# Designing an antibody Fv against a C40 family peptidase

## The problem the site poses

The target is a C40 family peptidase from Eubacteriales, a member of a family best known for cutting peptides in the bacterial cell wall. The chosen site is mostly greasy: a helix lined with aromatic and aliphatic side chains, next to strands carrying more of the same. Polar groups are few, and a lysine and a histidine near the end of the helix are the most obvious. A binder therefore has to cover a hydrophobic surface with well-fitting side chains while still satisfying the charged and polar edge.

Target sequence: MPYQWGASGPDKFDCSGFTQYVFKHSVGVSIPRVSREQANFGSAISMGNYAPGDLVYFDTDGDGTTNHVGIYVGNSKFIHCSGTQTNPNKVKVDNLTSSYWSKVLLGARRFV

Starting Fv, VH then VL: VH: EVQLQQSGTVLARPGASVKMSCEASGYTFTLDGFHWVKQRPGQGLEWIGAIFLLLGRTSYIQKFKGKAKLTAVTSTTSVYMELSSLTNEDSAVYYCTLVYLASLDEYWGQGTLVTVSA VL: EIVLTQSPVTLSVTPGDSVSLSCRASRDVENELHWFQQTSHESPRLLIKYASTRLSGIPSRFSGSGSGTDFTLSINSVETEDFGMYFCQQGYKGLVTFGGGTKLEIK

Residues are numbered sequentially along each chain as shown, not by an antibody numbering scheme. The structures and the binding outcomes described here are all computed; they are a prediction model's reasonable guesses, and nothing was measured.

On the target, the helical part of the site runs from Phe18 to Val27, with Lys24 and His25 as its polar edge. Gly53, Ile71, Val73 and Ile79 lie in strands, and loops add Trp5, Pro52, Val91 and Val112. In the starting model, VH covered the greasy part with Leu31, Phe52, Leu54, Leu55 and Leu101. VL handled the polar edge, where Glu32 formed a salt bridge with the target's Lys24 and a hydrogen bond to His25. Each candidate below was built on the best design so far, called the parent.

## VL K49H with VL Y50F

Two neighboring VL residues changed together. Lys49, in the framework, had no steady contact with the target. Tyr50, in CDR-L2, lay against the target's Pro10 and hydrogen-bonded to Tyr21.

The pair was predicted to be neutral, and the parent stayed as it was. In the new model His49 met Pro10, while Phe50 kept Pro10 and also lay against Tyr21. Phenylalanine lacks tyrosine's hydroxyl but keeps its ring, so the retained ring contact may have made up for the lost hydrogen bond.

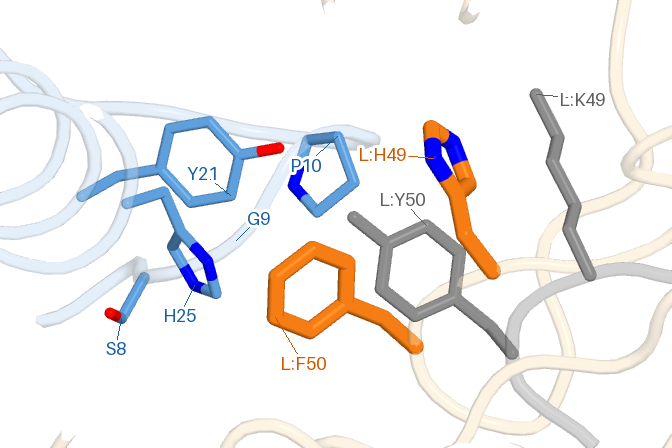
VL Y50F and K49H near the target's Ser8, Gly9, Pro10, Tyr21 and His25, with the old side chains in gray, the new ones in orange and the target's residues in blue. In every panel, a dashed line is a polar contact in that particular model; the text goes by what most predictions agree on, which may be fewer bonds.

## VH T28R, VH L54S and VL E30V

This candidate carried three changes. VH Thr28, in CDR-H1, had no steady contact. VH Leu54, in CDR-H2, sat against the target's Val73. VL Glu30, in CDR-L1, made only slight contact with Lys24.

By the model, the candidate was less likely to bind than the parent, which was kept. None of the three new residues was placed with confidence, so their contacts can't be read. Swapping leucine for small, polar serine beside a valine is a plausible weakness, but the three effects can't be separated.

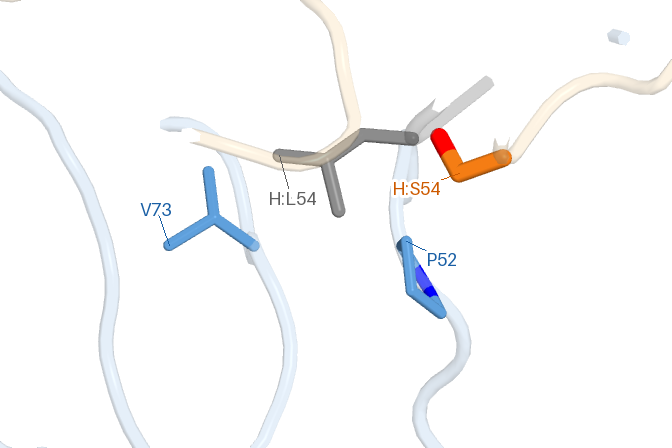
VH L54S beside the target's Pro52 and Val73.

## VH R57H with VL G94L

Here one residue changed in each chain. VH Arg57, in CDR-H2, rested on the target's Val27. VL Gly94, in CDR-L3, only grazed Lys24 and His25.

Predicted affinity rose, and the candidate became the new parent. His57 still met Val27, while Leu94 now covered Ser26 and Val27. The whole pose shifted too: VH Phe52 gained His25 as VL Glu32 lost its packing there. Leucine offers a greasy surface that glycine lacks, which may have helped, though the pair was never split.

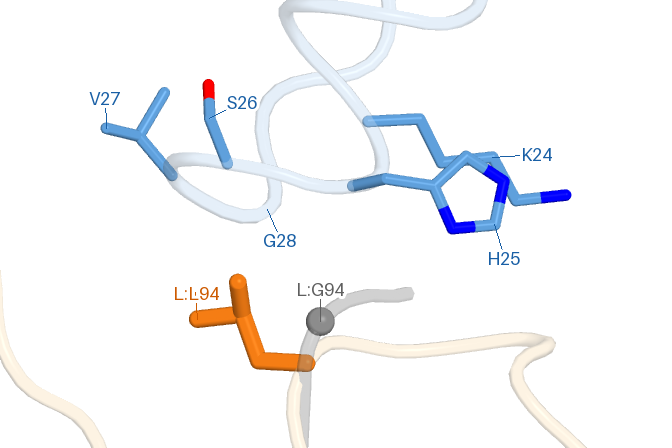
VL G94L near the target's Lys24, His25, Ser26, Val27 and Gly28.

## VH L55F

A single CDR-H2 residue changed. In the parent, VH Leu55 touched the target's Val112.

The change was predicted to be beneficial and was carried forward. Phe55 kept Val112 and added Phe23, Ser26, Val27 and Gly53. The larger aromatic side chain probably covered more of this hydrophobic surface than leucine could.

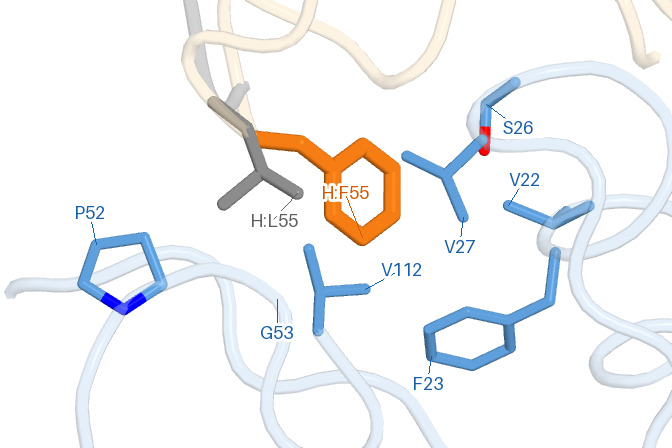
VH L55F among the target's Val22, Phe23, Ser26, Val27, Pro52, Gly53 and Val112.

## VL L94W

This change returned to CDR-L3, where VL Leu94 lay over the target's Ser26, Val27 and Gly28.

Computed binding went down, so leucine stayed in the parent. Trp94 kept only Gly28. Elsewhere, VH Phe52 lost His25, VH Phe55 lost Val112 and VH Leu101 lost Tyr21, although VL Glu32 regained packing on His25. Tryptophan was probably too bulky for the space leucine had filled.

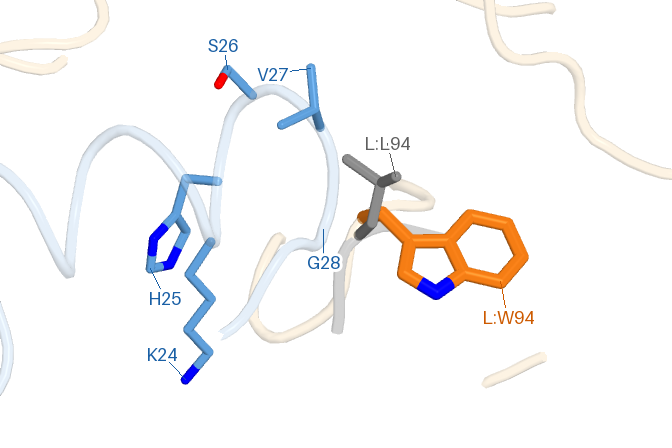
VL L94W near the target's Lys24, His25, Ser26, Val27 and Gly28.

## VL Y50D

VL Tyr50 was changed again, this time to aspartate. In the parent it still lay against the target's Pro10 and hydrogen-bonded to Tyr21.

The change was predicted to be strongly damaging, and the parent was retained. Asp50 had no steady contact with the target, and the pose shifted. VH Phe29 picked up Val73, but VH Phe52 lost His25. A short, charged side chain can't replace an aromatic ring against proline, which is the likeliest reason for the drop.

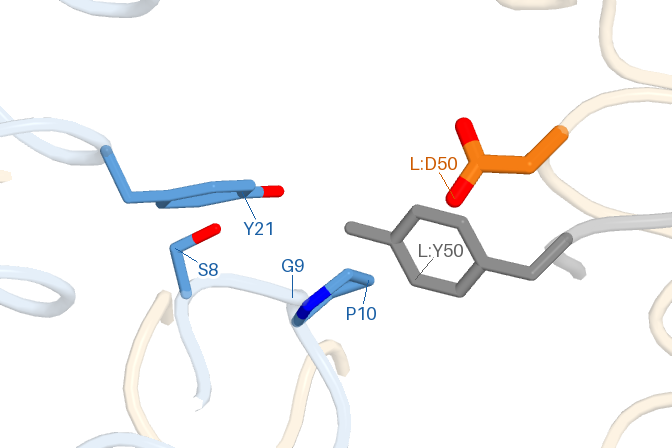
VL Y50D near the target's Ser8, Gly9, Pro10 and Tyr21.

## VH T28G

VH Thr28, at the start of CDR-H1, had no steady contact with the target in the parent.

The model expected essentially no change in binding, and threonine was kept. Gly28 made no steady contact either. The only recorded difference was at VH Phe55, which lost Val112. A position that doesn't touch the target has little direct contact to lose.

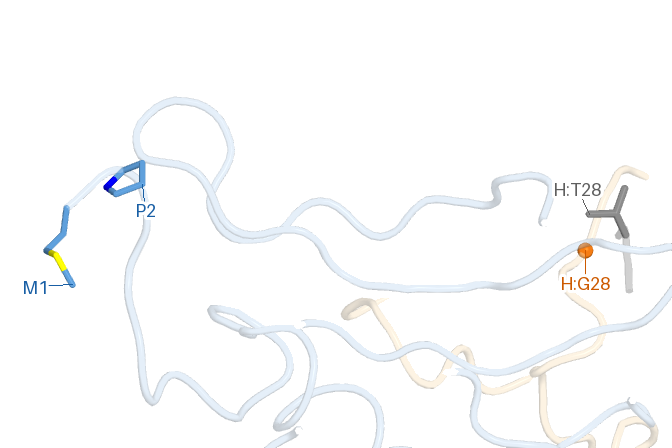
VH T28G, with the target's Met1 and Pro2 as the nearest residues drawn.

## VH F52N

In the parent, VH Phe52, in CDR-H2, lay against the target's His25 and Ser26.

Binding was predicted to be about the same, so the parent didn't change. Asn52 only brushed Ser26. Losing an aromatic ring might be expected to cost more. Since it didn't, the Phe52 contacts probably contributed little in this model.

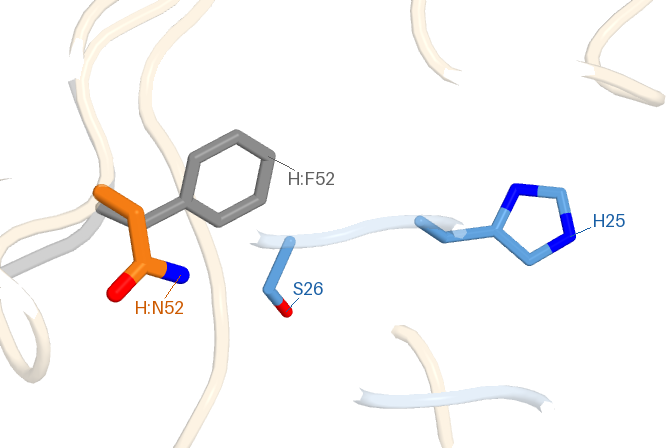
VH F52N beside the target's His25 and Ser26.

## VH F29E

VH Phe29, in CDR-H1, had no steady contact in the parent.

The change was predicted to be tolerated but brought no gain, and phenylalanine stayed. Glu29 made faint contact with the target's Ile79 and Val93, while VH Phe52 lost His25. A charged side chain has little to offer greasy residues, which fits the weakness of the new contacts.

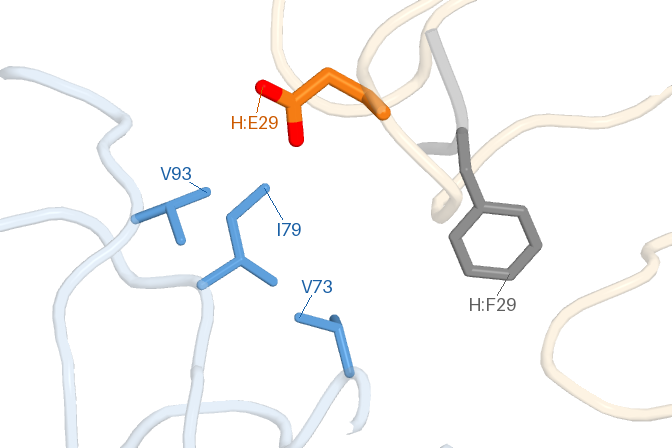
VH F29E near the target's Val73, Ile79 and Val93.

## VH T28V

Thr28 of VH was changed once more, now to valine, again from a residue with no steady contact.

Predicted affinity was level with the parent's, and threonine was kept. Val28 also made no steady contact. As with glycine, the side chain here seemed too far from the target's surface for its character to matter much.

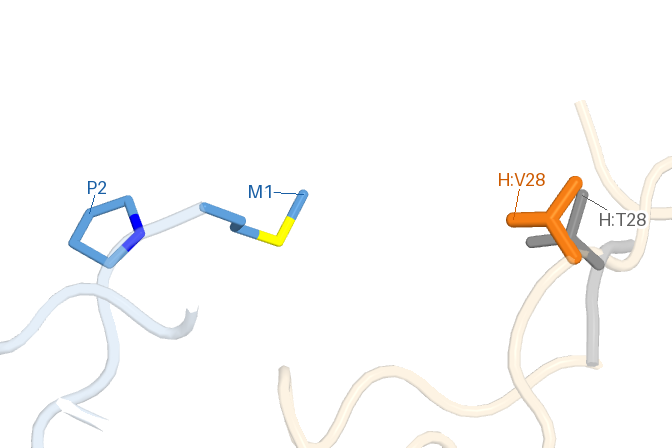
VH T28V, with the target's Met1 and Pro2 drawn.

## VL G91D

VL Gly91, in CDR-L3, used its backbone to hydrogen-bond to the target's His25.

By the model, this candidate was more likely to bind, and it became the parent. Asp91 kept the same backbone hydrogen bond, but its side chain added no listed contact. VH Phe52 lost His25 and VH Phe55 lost Val112, so the contacts don't explain the gain.

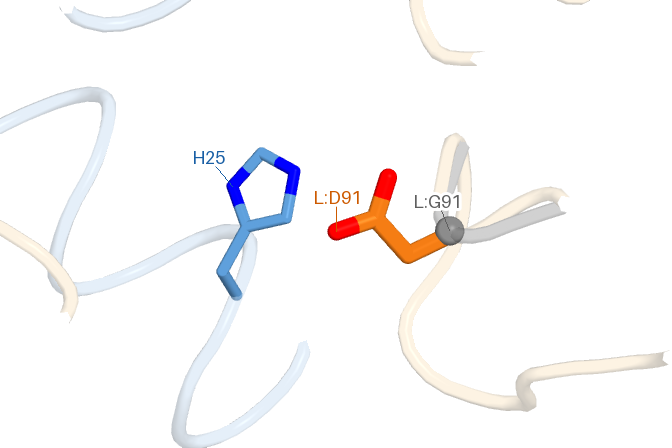
VL G91D beside the target's His25.

## VH F29L, VH L101F and VL D91M

Three changes came together. VH Phe29 touched the target's Val93 in the parent. VH Leu101, in CDR-H3, sat against Val22. VL Asp91 held His25 through its backbone.

The combination was predicted to be advantageous and was carried forward. Phe101 reached Phe18, Tyr21, Val22, His25 and Ser26. Met91 kept the backbone hydrogen bond, while Leu29 had no steady contact. The pose shifted, bringing VH Leu31 onto Ile71 and Val73 and giving VL Tyr92 a backbone hydrogen bond to His25, while VH Leu54 lost Gly53. The larger aromatic residue at 101 may have helped by covering more of the helix, but this candidate alone can't show which change mattered.

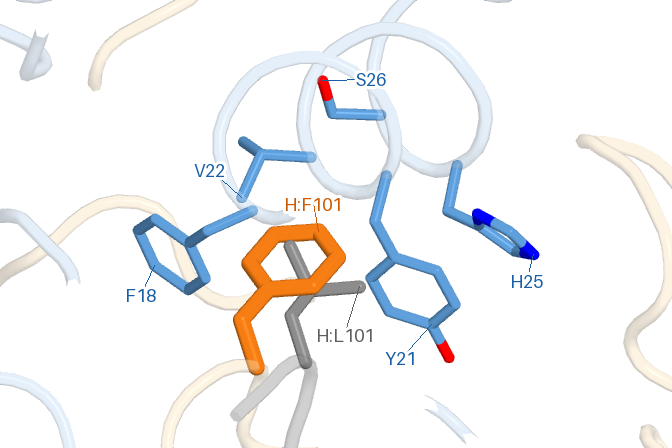
VH L101F among the target's Phe18, Tyr21, Val22, His25 and Ser26.

## VH F52Y with VH E106Q

In the parent, VH Phe52 lay against the target's Ser26, and VH Glu106, in CDR-H3, had no steady contact.

Computed binding fell, and the parent was kept. The side chain of Tyr52 gained a hydrogen bond to the backbone of His25 and still met Ser26. Gln106 touched nothing steadily. In the shifted pose, VH Leu31 exchanged Val73 for Phe18, VH Leu54 regained Gly53, and VL Glu32 lost its salt bridge with Lys24. Losing that pairing of opposite charges may have outweighed the new hydrogen bond, though neither change was tested alone at this stage.

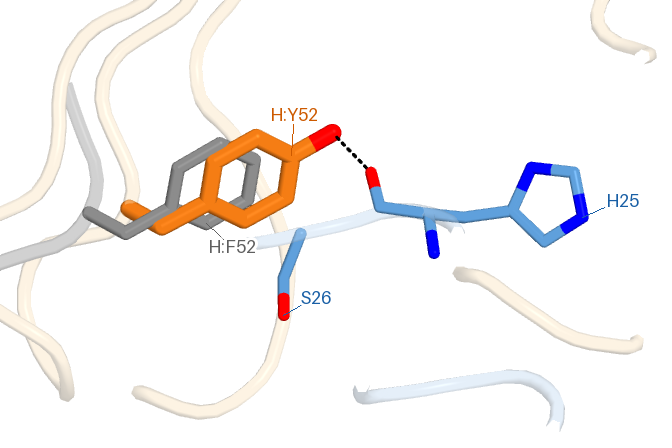
VH F52Y beside the target's His25 and Ser26.

## VH L31F, VH A102V and VL Y92N

This candidate changed three CDR residues. VH Leu31 covered the target's Val22, Ile71 and Val73. VH Ala102 touched Val91. VL Tyr92 made backbone hydrogen bonds to Lys24 and His25.

It was predicted to be far less likely to bind, so none of the changes was kept. Phe31 held Val22 and met Ile79, but lost Ile71 and Val73. Val102 stayed on Val91, while Asn92 had no steady contact. The pose moved as well. Losing the backbone hydrogen bonds at the polar edge is one likely contributor, but the trio can't be untangled.

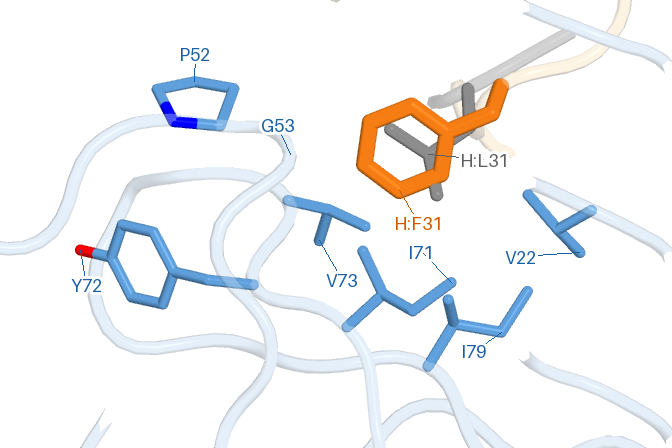
VH L31F near the target's Val22, Pro52, Gly53, Ile71, Tyr72, Val73 and Ile79.

## VH D105G

VH Asp105, in CDR-H3, had no steady contact with the target.

The change was predicted to be deleterious, and aspartate stayed. Gly105 touched nothing either, yet the pose shifted: VL Tyr50 met Pro10, VL Leu94 met His25, and VL Tyr92 lost its backbone hydrogen bond to His25. Any effect was therefore probably indirect, and the contacts don't show how it arose.

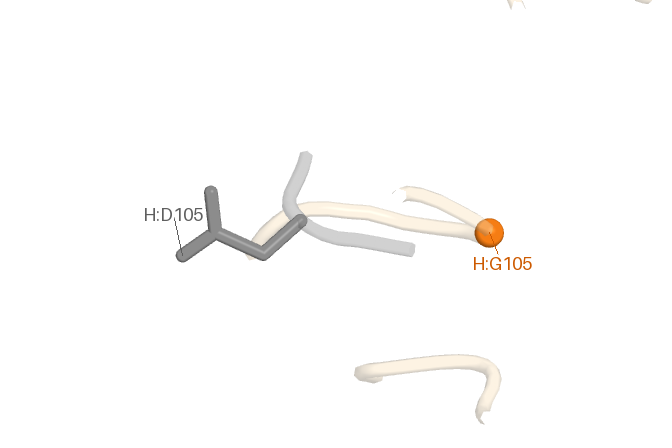
VH D105G, with the old binder laid onto the new pose and no target residue close enough to be drawn.

## VH F101L

This change put leucine back at VH 101 and left the rest of the parent alone. Phe101 covered the target's Phe18, Tyr21, Val22, His25 and Ser26.

Predicted affinity fell, and phenylalanine was retained. Leu101 kept only Val22. In the shifted pose VH Ala102 gained Phe18 and VL Glu32 gained packing on His25. Leucine's smaller, non-aromatic side chain probably couldn't cover the same patch, which supports a real contribution from Phe101 in this parent.

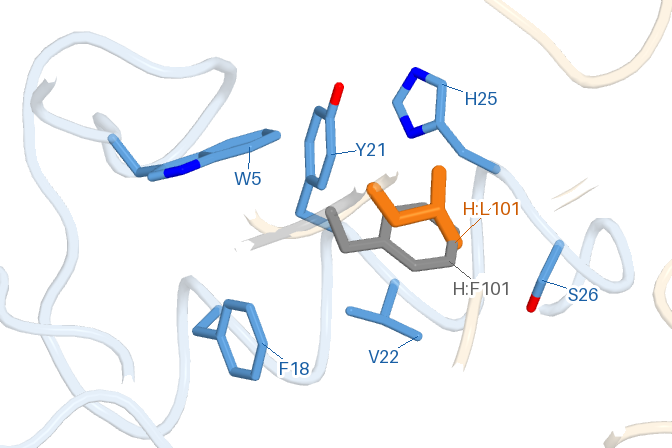
VH F101L among the target's Trp5, Phe18, Tyr21, Val22, His25 and Ser26.

## VH A102F

In the parent, VH Ala102, next to Phe101 in CDR-H3, made a small contact with the target's Val91.

The model predicted a large loss of binding, and alanine stayed. Phe102 found many partners, Pro10, Phe13, Phe18 and Tyr21, but the pose shifted and VL Glu32 lost its salt bridge with Lys24. The ring was probably too large to fit without disturbing the rest of the interface.

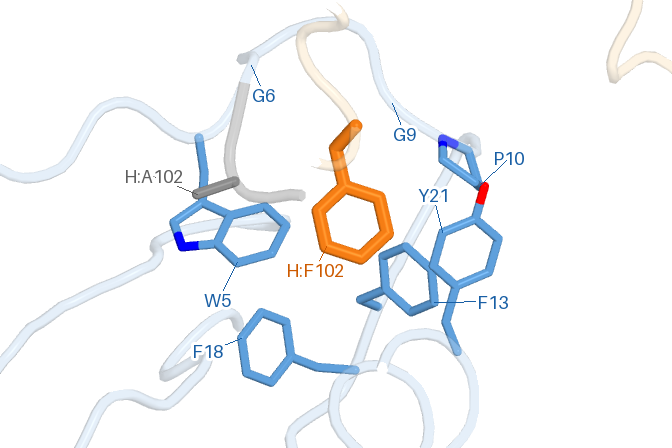
VH A102F near the target's Trp5, Gly6, Gly9, Pro10, Phe13, Phe18 and Tyr21, with the old binder laid onto the new pose.

## The best design

The last parent was the candidate that introduced VH F29L, VH L101F and VL D91M. Relative to the start, it carried F29L, L55F, R57H and L101F in VH, and G91M and G94L in VL. It was predicted to bind far better than the starting design, with moderate confidence in its modelled interface.

Best design, VH then VL: VH: EVQLQQSGTVLARPGASVKMSCEASGYTLTLDGFHWVKQRPGQGLEWIGAIFLLFGHTSYIQKFKGKAKLTAVTSTTSVYMELSSLTNEDSAVYYCTLVYFASLDEYWGQGTLVTVSA VL: EIVLTQSPVTLSVTPGDSVSLSCRASRDVENELHWFQQTSHESPRLLIKYASTRLSGIPSRFSGSGSGTDFTLSINSVETEDFGMYFCQQMYKLLVTFGGGTKLEIK

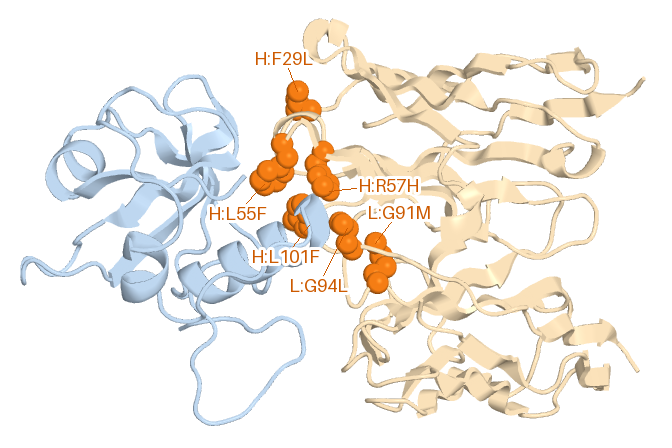
The whole complex, with the target in pale blue, the binder in pale orange and the side chains that differ from the start shown as orange spheres.

## What this target wants from a binder

The predictions favor large aromatic side chains at two VH positions facing the helix. Phenylalanine at 55 and at 101 each covered more of the surface than leucine, and each was supported by a single change. Leucine at VH 31 and 54 suits the neighboring valines and isoleucine, although the alternatives there were tried only in groups. VH 102 favors a small residue: alanine fits, while phenylalanine was predicted to be very costly.

In VL, position 50 needs an aromatic ring. Tyrosine works, phenylalanine looked tolerable alongside K49H, and aspartate was strongly disfavored. Position 94 favors a medium-sized greasy residue: leucine arrived in a favorable pair, and tryptophan was worse. Glu32 is worth protecting for its salt bridge with the target's Lys24. The backbone hydrogen bonds from VL 91 and 92 to the polar edge also look worth keeping, though the side chain preference at 91 remains unexplained.

Some positions offer little. VH 28 accepted glycine or valine without a predicted change, and VH 52 accepted asparagine. VH Asp105 is a caution in the other direction, since it touched nothing and yet its loss was predicted to hurt. Above all, the predictions disfavor adding bulk for its own sake: new contacts didn't help when the pose moved and the charged edge came apart.